Biochemist: The target is a bacterial aldehyde-activating protein, possibly just one domain of it: MSKELAGASGQCLCGTVRFEVNGTISAFHICYCSRCRHSTGSAHASNLFTDPKNICWISGEDSIQRFELASAQSWAKQFCKVCGSGVPYINRAGTRLVIPAGSLNENLQIAPDDRIFCEDRCTWVESIQDSPEFPALPEKI

The starting design is an 86-residue minibinder: GGGSEEEEEKAKEEAKEFWEEFKRRYWRAVKSGELSEEDAERMRYLKNKIKEYLEKYPEFAQYMLNFKVNSENFEEIVEENRKKSQ

In silico complex, binder last:
């Protein structure tokens, strides 16, 4: 199922790195594998995938650091050297652009295609939907 | 420093300026699906000048992410996007 981004802007936390994405999104995965968890420091990584030609780096290219995991055949990431936030990167095979979904500025109207590597999902993740919701910080009692 | 340090720094700034102009024209064309003959000629010139700089100063590639991907076949990329929007 095709999904489209029309000049969607994105950035790292500090704003040093800025980019735009335009084109068809081929996949949107929620990945629970241990490498993704360690990379994000969270329960999963939420990544959009598209053709490498679909990005333009608006500013801050010289502040991007790439990391490739030596023990893995095909694992990489890129991040802002100033604030550490993940930014898009071309996979090691050179075939796809990987976009951290949270790095896009707009509230995505695109739903994830699937949840993958669920056998590695932390058990506490299953309890999230049962936790109380607050519009902001919880009130103290 | 010496003259060669000043020449390299000037070359870096010129290469970055050419890259910024290429990116503006490229991205505008990709998003619109339209590429005028004038823009195409200018972009081909910019691409070639940047390639000359990268031959002499390969380390400038770190300031020009996606240069090869976006510039090598930019006319085809724009045409592909035009067809998708049709």
């Amino acid at each position: 199922m095709s999904k489209e981004l029309a000049g969607a802007s994105g950035q790292c936390l500090c704003g040093t790195v800025r980019f735009e994405v335009n084109g068809t999104i081929s996949a949107f995965h929620i990945c629970y594998c241990s490498r993704c968890r360690h990379s994000t420091g969270s329960a999963h990584a939420s990544n959009l995938f598209t053709d490498p030609k679909n990005i333009c780096w608006i500013s801050g290219e010289d502040s991007i650091q790439r990391f490739e995991l030596a023990s893995a055949q095909s694992w990489a990431k890129q991040f802002c050297k100033v604030c550490g936030s993940g930014v898009p990167y071309i996979n090691r095979a050179g075939t796809r652009l990987v976009i951290p979904a949270g790095s896009l500025n707009e509230n995505l109207q695109i739903a994830p295609d699937d949840r993958i590597f669920c056998e590695d999902r932390c058990t506490w993740v299953e309890s999230i939907q049962d936790s109380p919701e607050f519009p902001a910080l919880p009130e103290k009692i | 420093g010496g003259g060669s340090e000043e020449e390299e720094e000037k070359a870096k700034e010129e290469a970055k300026e050419f890259w910024e102009e290429f990116k503006r024209r490229y991205w505008r064309a990709v998003k619109s699906g339209e590429l005028s003959e004038e823009d195409a000629e200018r972009m081909r010139y910019l691409k070639n000048k940047i390639k000359e700089y990268l031959e002499k100063y390969p380390e400038f590639a770190q300031y020009m992410l996606n240069f090869k991907v976006n510039s090598e076949n930019f006319e085809e990329i724009v045409e592909e996007n035009r067809k998708k929007s049709q």

Where do they meet?

Structural biologist: All the structures and outcomes here are computed, and none has been measured. The target's site combines strand residues, including E20 to N22 and I55 to I58, with loops carrying P52, K53, E61 and D62. From binder helix 1, W27 lies against the strands, while K23 and K31 pair with target E61 and E20, respectively. Binder helix 3 runs along the loops.

Biochemist: Call the best design at any point the parent. What happens with W27K, K31R and N70Y?

Structural biologist: This mutant scores far below the parent and has no reliable placement on the target. In the parent, binder W27 hydrogen-bonds to target E20 and covers the surrounding strand surface, K31 pairs with the same glutamate, and N70 bonds to the backbone of target K53. Losing the broad indole is a plausible cause, though the edits are not separated.

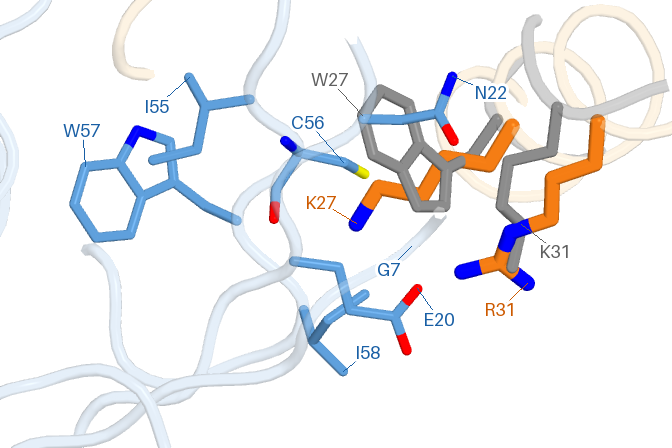
W27K and K31R laid onto the parent's pose near target E20, N22 and C56, with old side chains gray, new ones orange and target residues blue. In every panel, a dashed line is a polar contact in that particular model; only those that persist from model to model count as bonds in the text.

Biochemist: What about W19Y in helix 1 and N73H in helix 3?

Structural biologist: That is expected to be a stronger binder, and it becomes the parent. Tyrosine keeps tryptophan's hydrogen bond to target E61 and also rests against it. Histidine meets target K53, whereas asparagine had no stable partner. Either gain may outweigh the packing lost at binder L65 and I77.

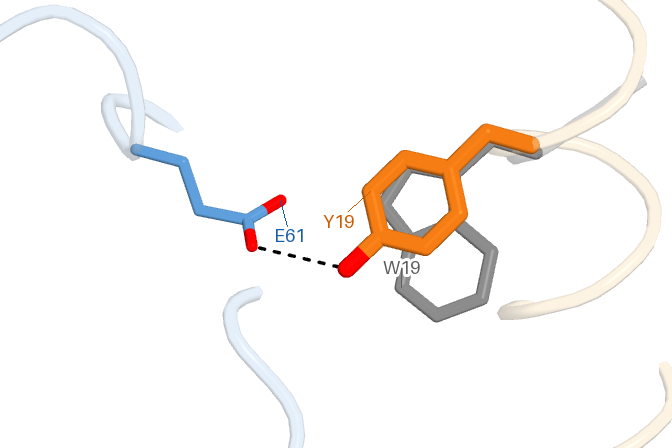
W19Y beside target E61.

Biochemist: And Y19R, L65V and N66R on that parent?

Structural biologist: The mutant scores far below it. Binder R19 leaves target E61 for a salt bridge with D62, and binder R66 trades a backbone hydrogen bond at target P52 for contacts with W57 and E61. The shorter V65 loses leucine's hold on target E61 and I64. New charge pairs apparently cannot repay those losses.

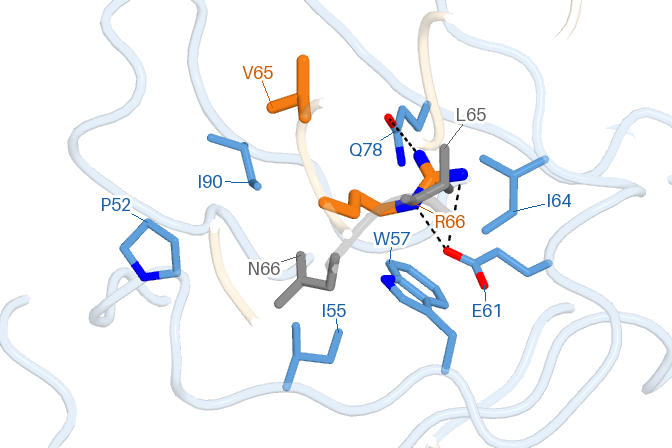
N66R and L65V near target P52, W57, E61 and I64.

Biochemist: How do Y26L, L65I and H73Y fare?

Structural biologist: They give what is expected to be a much weaker binder, with no dependable bound arrangement. Leucine lacks the hydroxyl with which binder Y26 can bond to the backbone of target K53. The other edits reshape side chains touching target E61, I64 and K53, so the cause stays open.

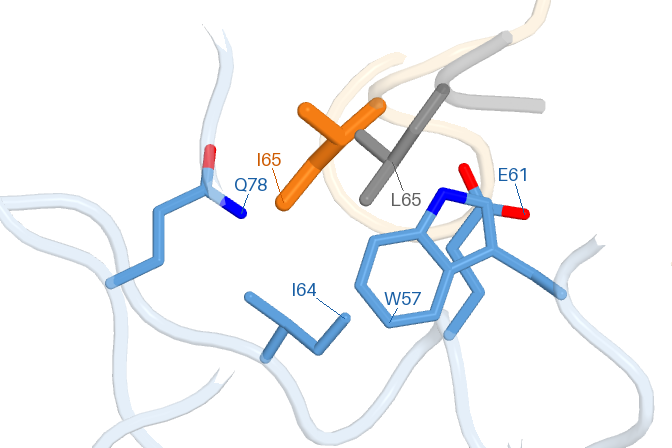
L65I among target W57, E61, I64 and Q78.

Biochemist: Take I50V and L54M in helix 2, with V69I in helix 3.

Structural biologist: This scores above the parent, and all three edits carry forward. Binder positions 50 and 54 have no steady target contact before or after. Isoleucine sits against target P52 and K53 as valine did, perhaps filling the space better. Helix 3 contacts also shift: Q62 gains target D62, Y63 gains target E61, and L65 moves from target I64 to I90, while hydrogen bonds from binder L65 and N66 disappear. No edit can take sole credit.

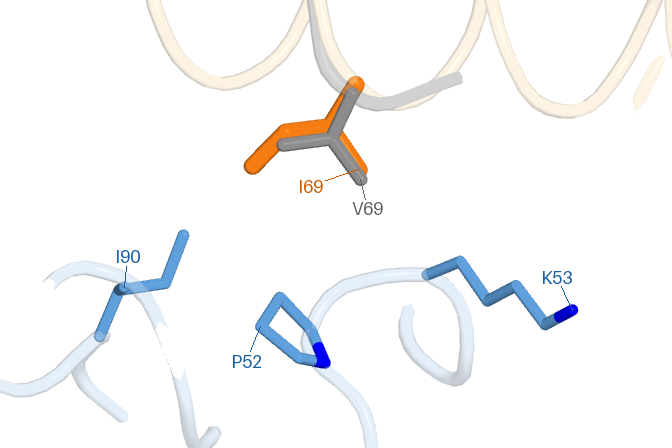
V69I with target P52, K53 and I90.

Biochemist: What comes of Y19N, K23A and Y63P?

Structural biologist: A much weaker binder is expected. The parent's K23 lies against target C56, bonds to the backbone of W57 and pairs with E61, while alanine only grazes C56. Binder N19 loses tyrosine's hydrogen bond to target E61. Proline still touches target D62 but may strain helix 3.

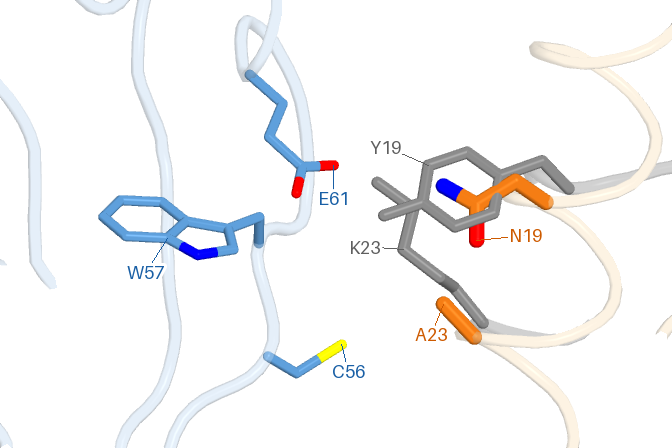
K23A and Y19N facing target C56, W57 and E61.

Biochemist: And Y19R with E20I?

Structural biologist: That pair scores far below the parent. Arginine forms a salt bridge with target E61, replacing tyrosine's hydrogen bond and packing, and binder K23 slips off target C56. Binder position 20 loses only a faint touch on target I58. The ring may suit this spot better than a flexible positive charge.

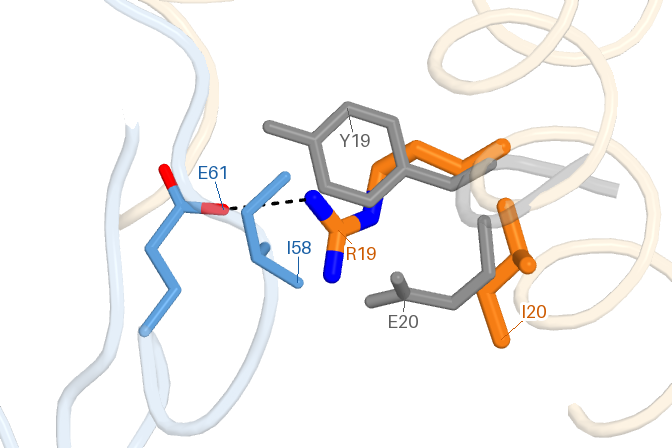
Y19R and E20I near target I58 and E61.

Biochemist: What about K31R, R44E and F60L?

Structural biologist: The mutant is expected to be a weaker binder. Binder R31 keeps lysine's salt bridge to target E20 and adds a hydrogen bond to N22, but binder Y26, W27 and Q62 each lose a contact while L65 gains some. Binder positions 44 and 60 stay off the target, so any effect from them may come through the fold.

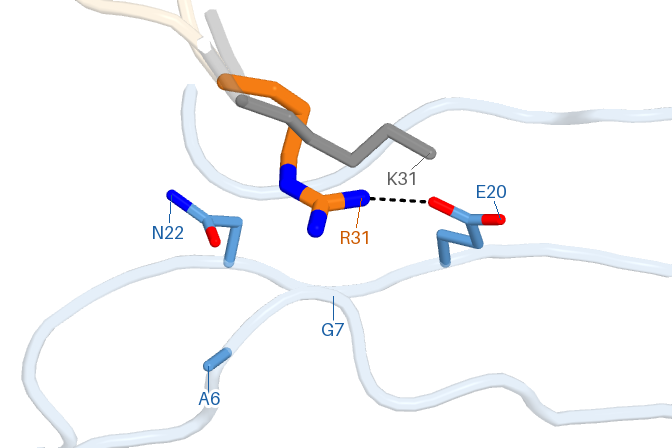
K31R beside target G7, E20 and N22.

Biochemist: How does K23N with W27I compare?

Structural biologist: It scores far below the parent, and its position on the target is uncertain. Asparagine lacks lysine's reach and charge for target E61. Isoleucine can neither donate a side-chain hydrogen bond to target E20 nor spread over the strands like an indole. Both losses could matter.

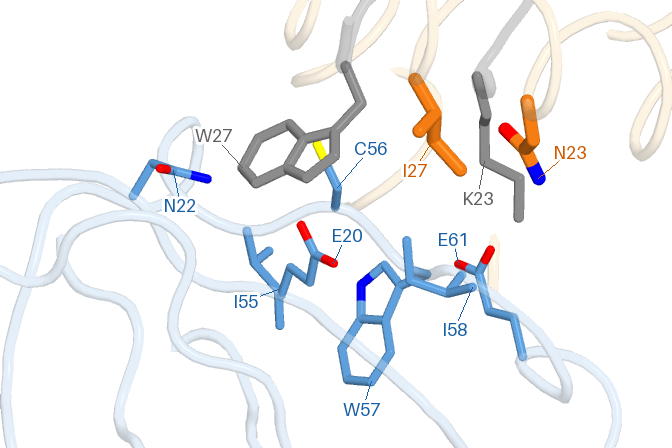
W27I and K23N near target E20, C56, W57 and E61.

Biochemist: And W27F, L65E and H73R?

Structural biologist: Expect a much weaker binder, again without a trustworthy pose. Phenylalanine is aromatic but lacks tryptophan's donor for target E20. Glutamate puts charge where leucine met nonpolar target I90, and arginine brings positive charge to where histidine met target K53. Any of these could be responsible.

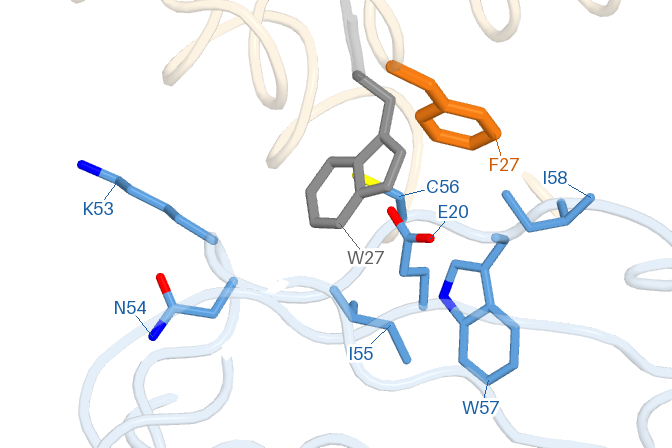
W27F with target E20, N54, I55 and C56.

Biochemist: What do K23G and Y63A do?

Structural biologist: Together they score far below the parent, and no convincing complex emerges. They remove the lysine spanning target C56, W57 and E61 and the ring resting on target E61 and D62. Glycine may also loosen helix 1.

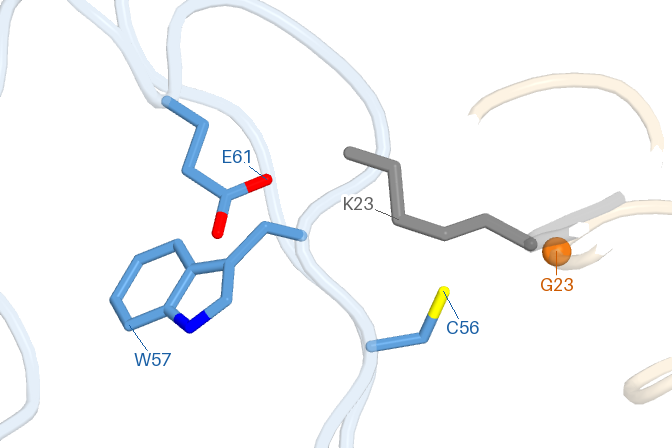
K23G laid onto the parent's pose beside target C56, W57 and E61.

Biochemist: Consider M43L in helix 2 and N70Q in helix 3.

Structural biologist: This mutant is expected to be a stronger binder and becomes the parent. Binder position 43 has no steady target contact either way, and position 70 merely goes from brushing target I55 to brushing C56. Binder Y26, Y63 and N66 even lose interactions, so the contacts do not explain the gain.

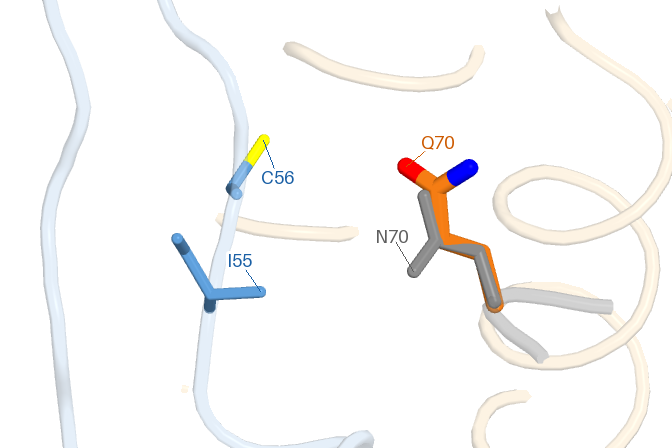
N70Q near target I55 and C56.

Biochemist: What about K16R, E20D and L65Y?

Structural biologist: It scores below the new parent. Binder positions 16 and 20 lose glancing contacts with target D62 and I58. Tyrosine meets target I90 as leucine did, and binder Y26 regains its bond to target K53. Nothing there clearly accounts for the decline.

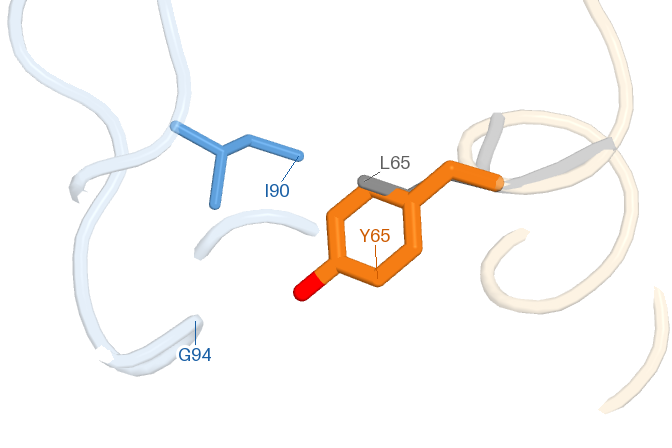
L65Y beside target I90 and G94.

Biochemist: And K23E with I69L?

Structural biologist: The expectation is a much weaker binder, with no settled placement. Glutamate replaces the lysine paired with target E61, probably turning attraction into repulsion. Leucine is a milder change against target P52 and K53, but it could contribute.

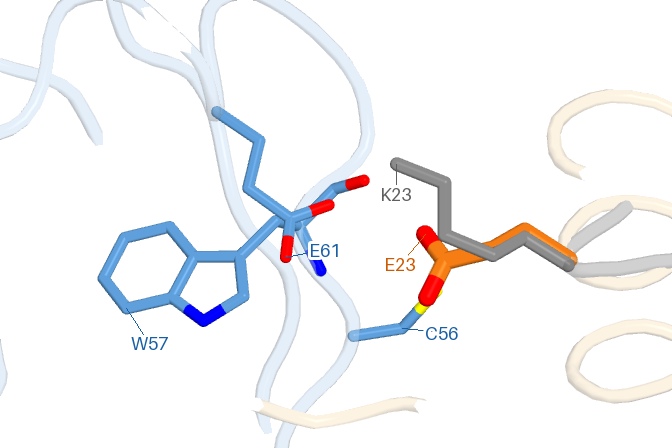
K23E laid onto the parent's pose near target C56, W57 and E61.

Biochemist: How about W27M and E76A?

Structural biologist: This mutant scores far below the parent and cannot be placed with confidence. Methionine is hydrophobic but lacks tryptophan's flat face and its hydrogen bond to target E20. Alanine removes a helix 3 salt bridge to target K53, so both helices probably lose grip.

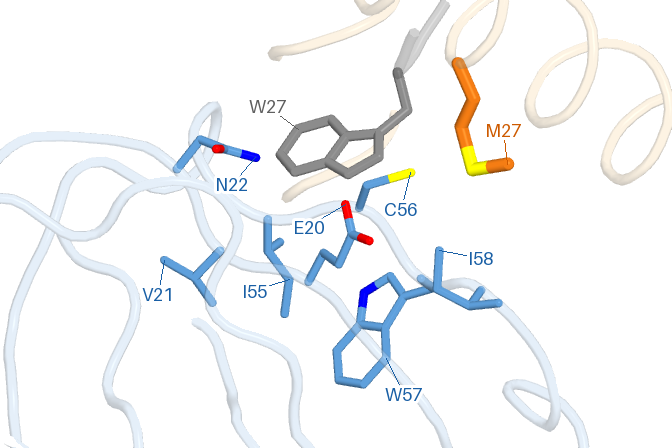
W27M among target E20, V21, N22, I55 and C56.

Biochemist: What follows from Y19F, E20K and L65K?

Structural biologist: It is expected to be a much weaker binder. Without the hydroxyl, binder F19 loses its hydrogen bond and scarcely reaches target E61. Binder K20 finds no stable partner, and K65 still meets target I90, though with a charged side chain. Binder K23 and Q62 also lose packing. The missing hydroxyl is one plausible cause among several.

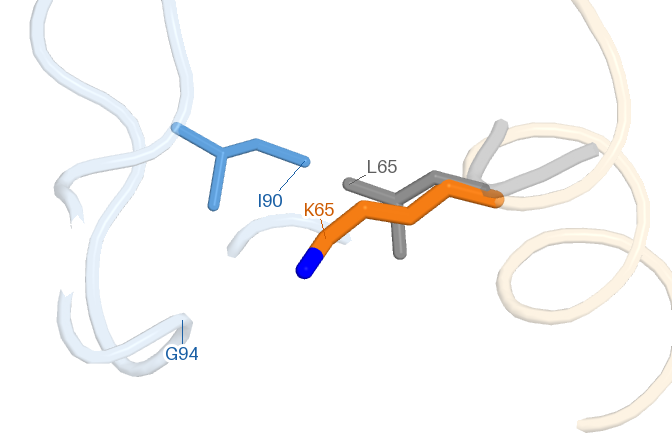
L65K beside target I90 and G94.

Biochemist: And V30L with E76Y?

Structural biologist: That scores below the parent. In helix 1, leucine only skims target N22, as valine did. Tyrosine gives up the salt bridge to target K53 with no replacement, which seems the likelier cost, though binder K23 also loses contact with target C56.

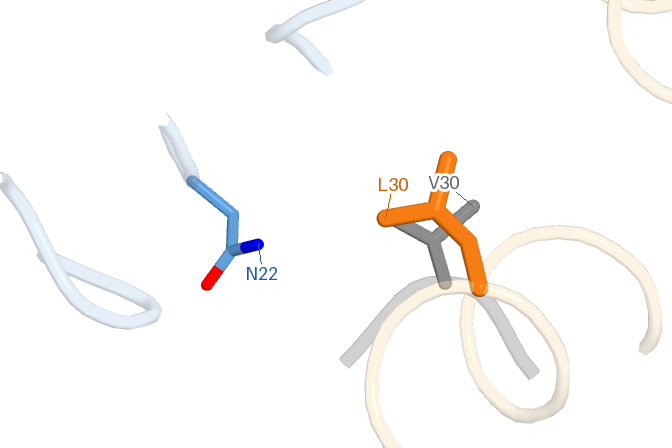
V30L near target N22.

Biochemist: What about E55K, Q62E and H73R?

Structural biologist: The mutant scores far below the parent. Histidine's packing against target K53 gives way to two positive charges close together. Binder E62 loses glutamine's contact with target D62 and just grazes E61, while binder position 55 stays off the target. Other contacts rearrange too, but repulsion at both loops is a reasonable inference.

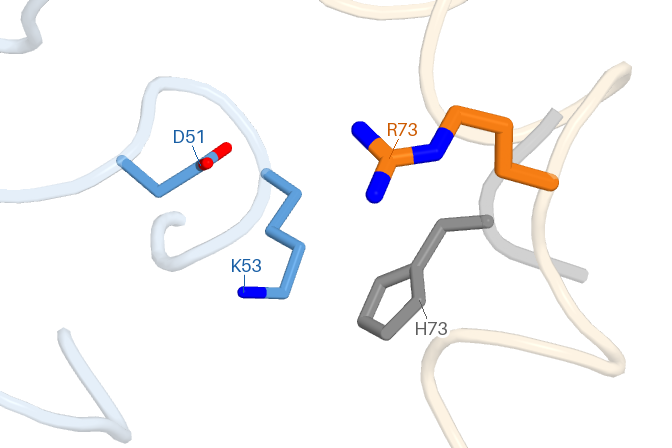
H73R beside target D51 and K53.

Biochemist: Which design comes out best overall?

Structural biologist: The one carrying W19Y, M43L, I50V, L54M, V69I, N70Q and N73H. It scores far above the start, and its interface is confidently predicted. Its sequence is: GGGSEEEEEKAKEEAKEFYEEFKRRYWRAVKSGELSEEDAERLRYLKNKVKEYMEKYPEFAQYMLNFKIQSEHFEEIVEENRKKSQ

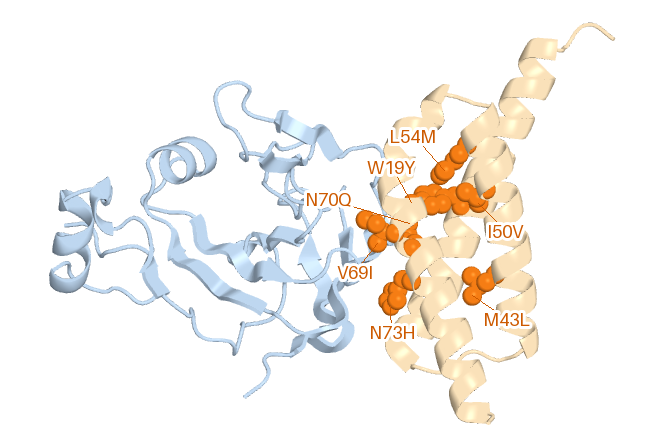
The final complex, with the target pale blue, the binder pale orange and side chains that differ from the start as orange spheres.

Biochemist: So what does this target want from a binder?

Structural biologist: On helix 1, the predictions favor tryptophan at 27 to cover the strands and bond to target E20, with K31 pairing with that same acid. They favor lysine at 23 and a hydrogen-bonding ring, preferably tyrosine, at 19, both engaging target E61.

On helix 3, they favor neutral polar residues, Q62, Y63 and N66, along target E61 and D62, and aliphatic ones at 65 and 69 against target I90, P52 and K53. Binder H73 and E76 complete the surroundings of target K53.

They argue against shrinking binder W27, shortening or reversing the charge of K23, dropping the acid at 76, or placing like charges beside either loop. Since every mutant combines edits, these preferences are inferred from patterns, most consistently at binder positions 23 and 27.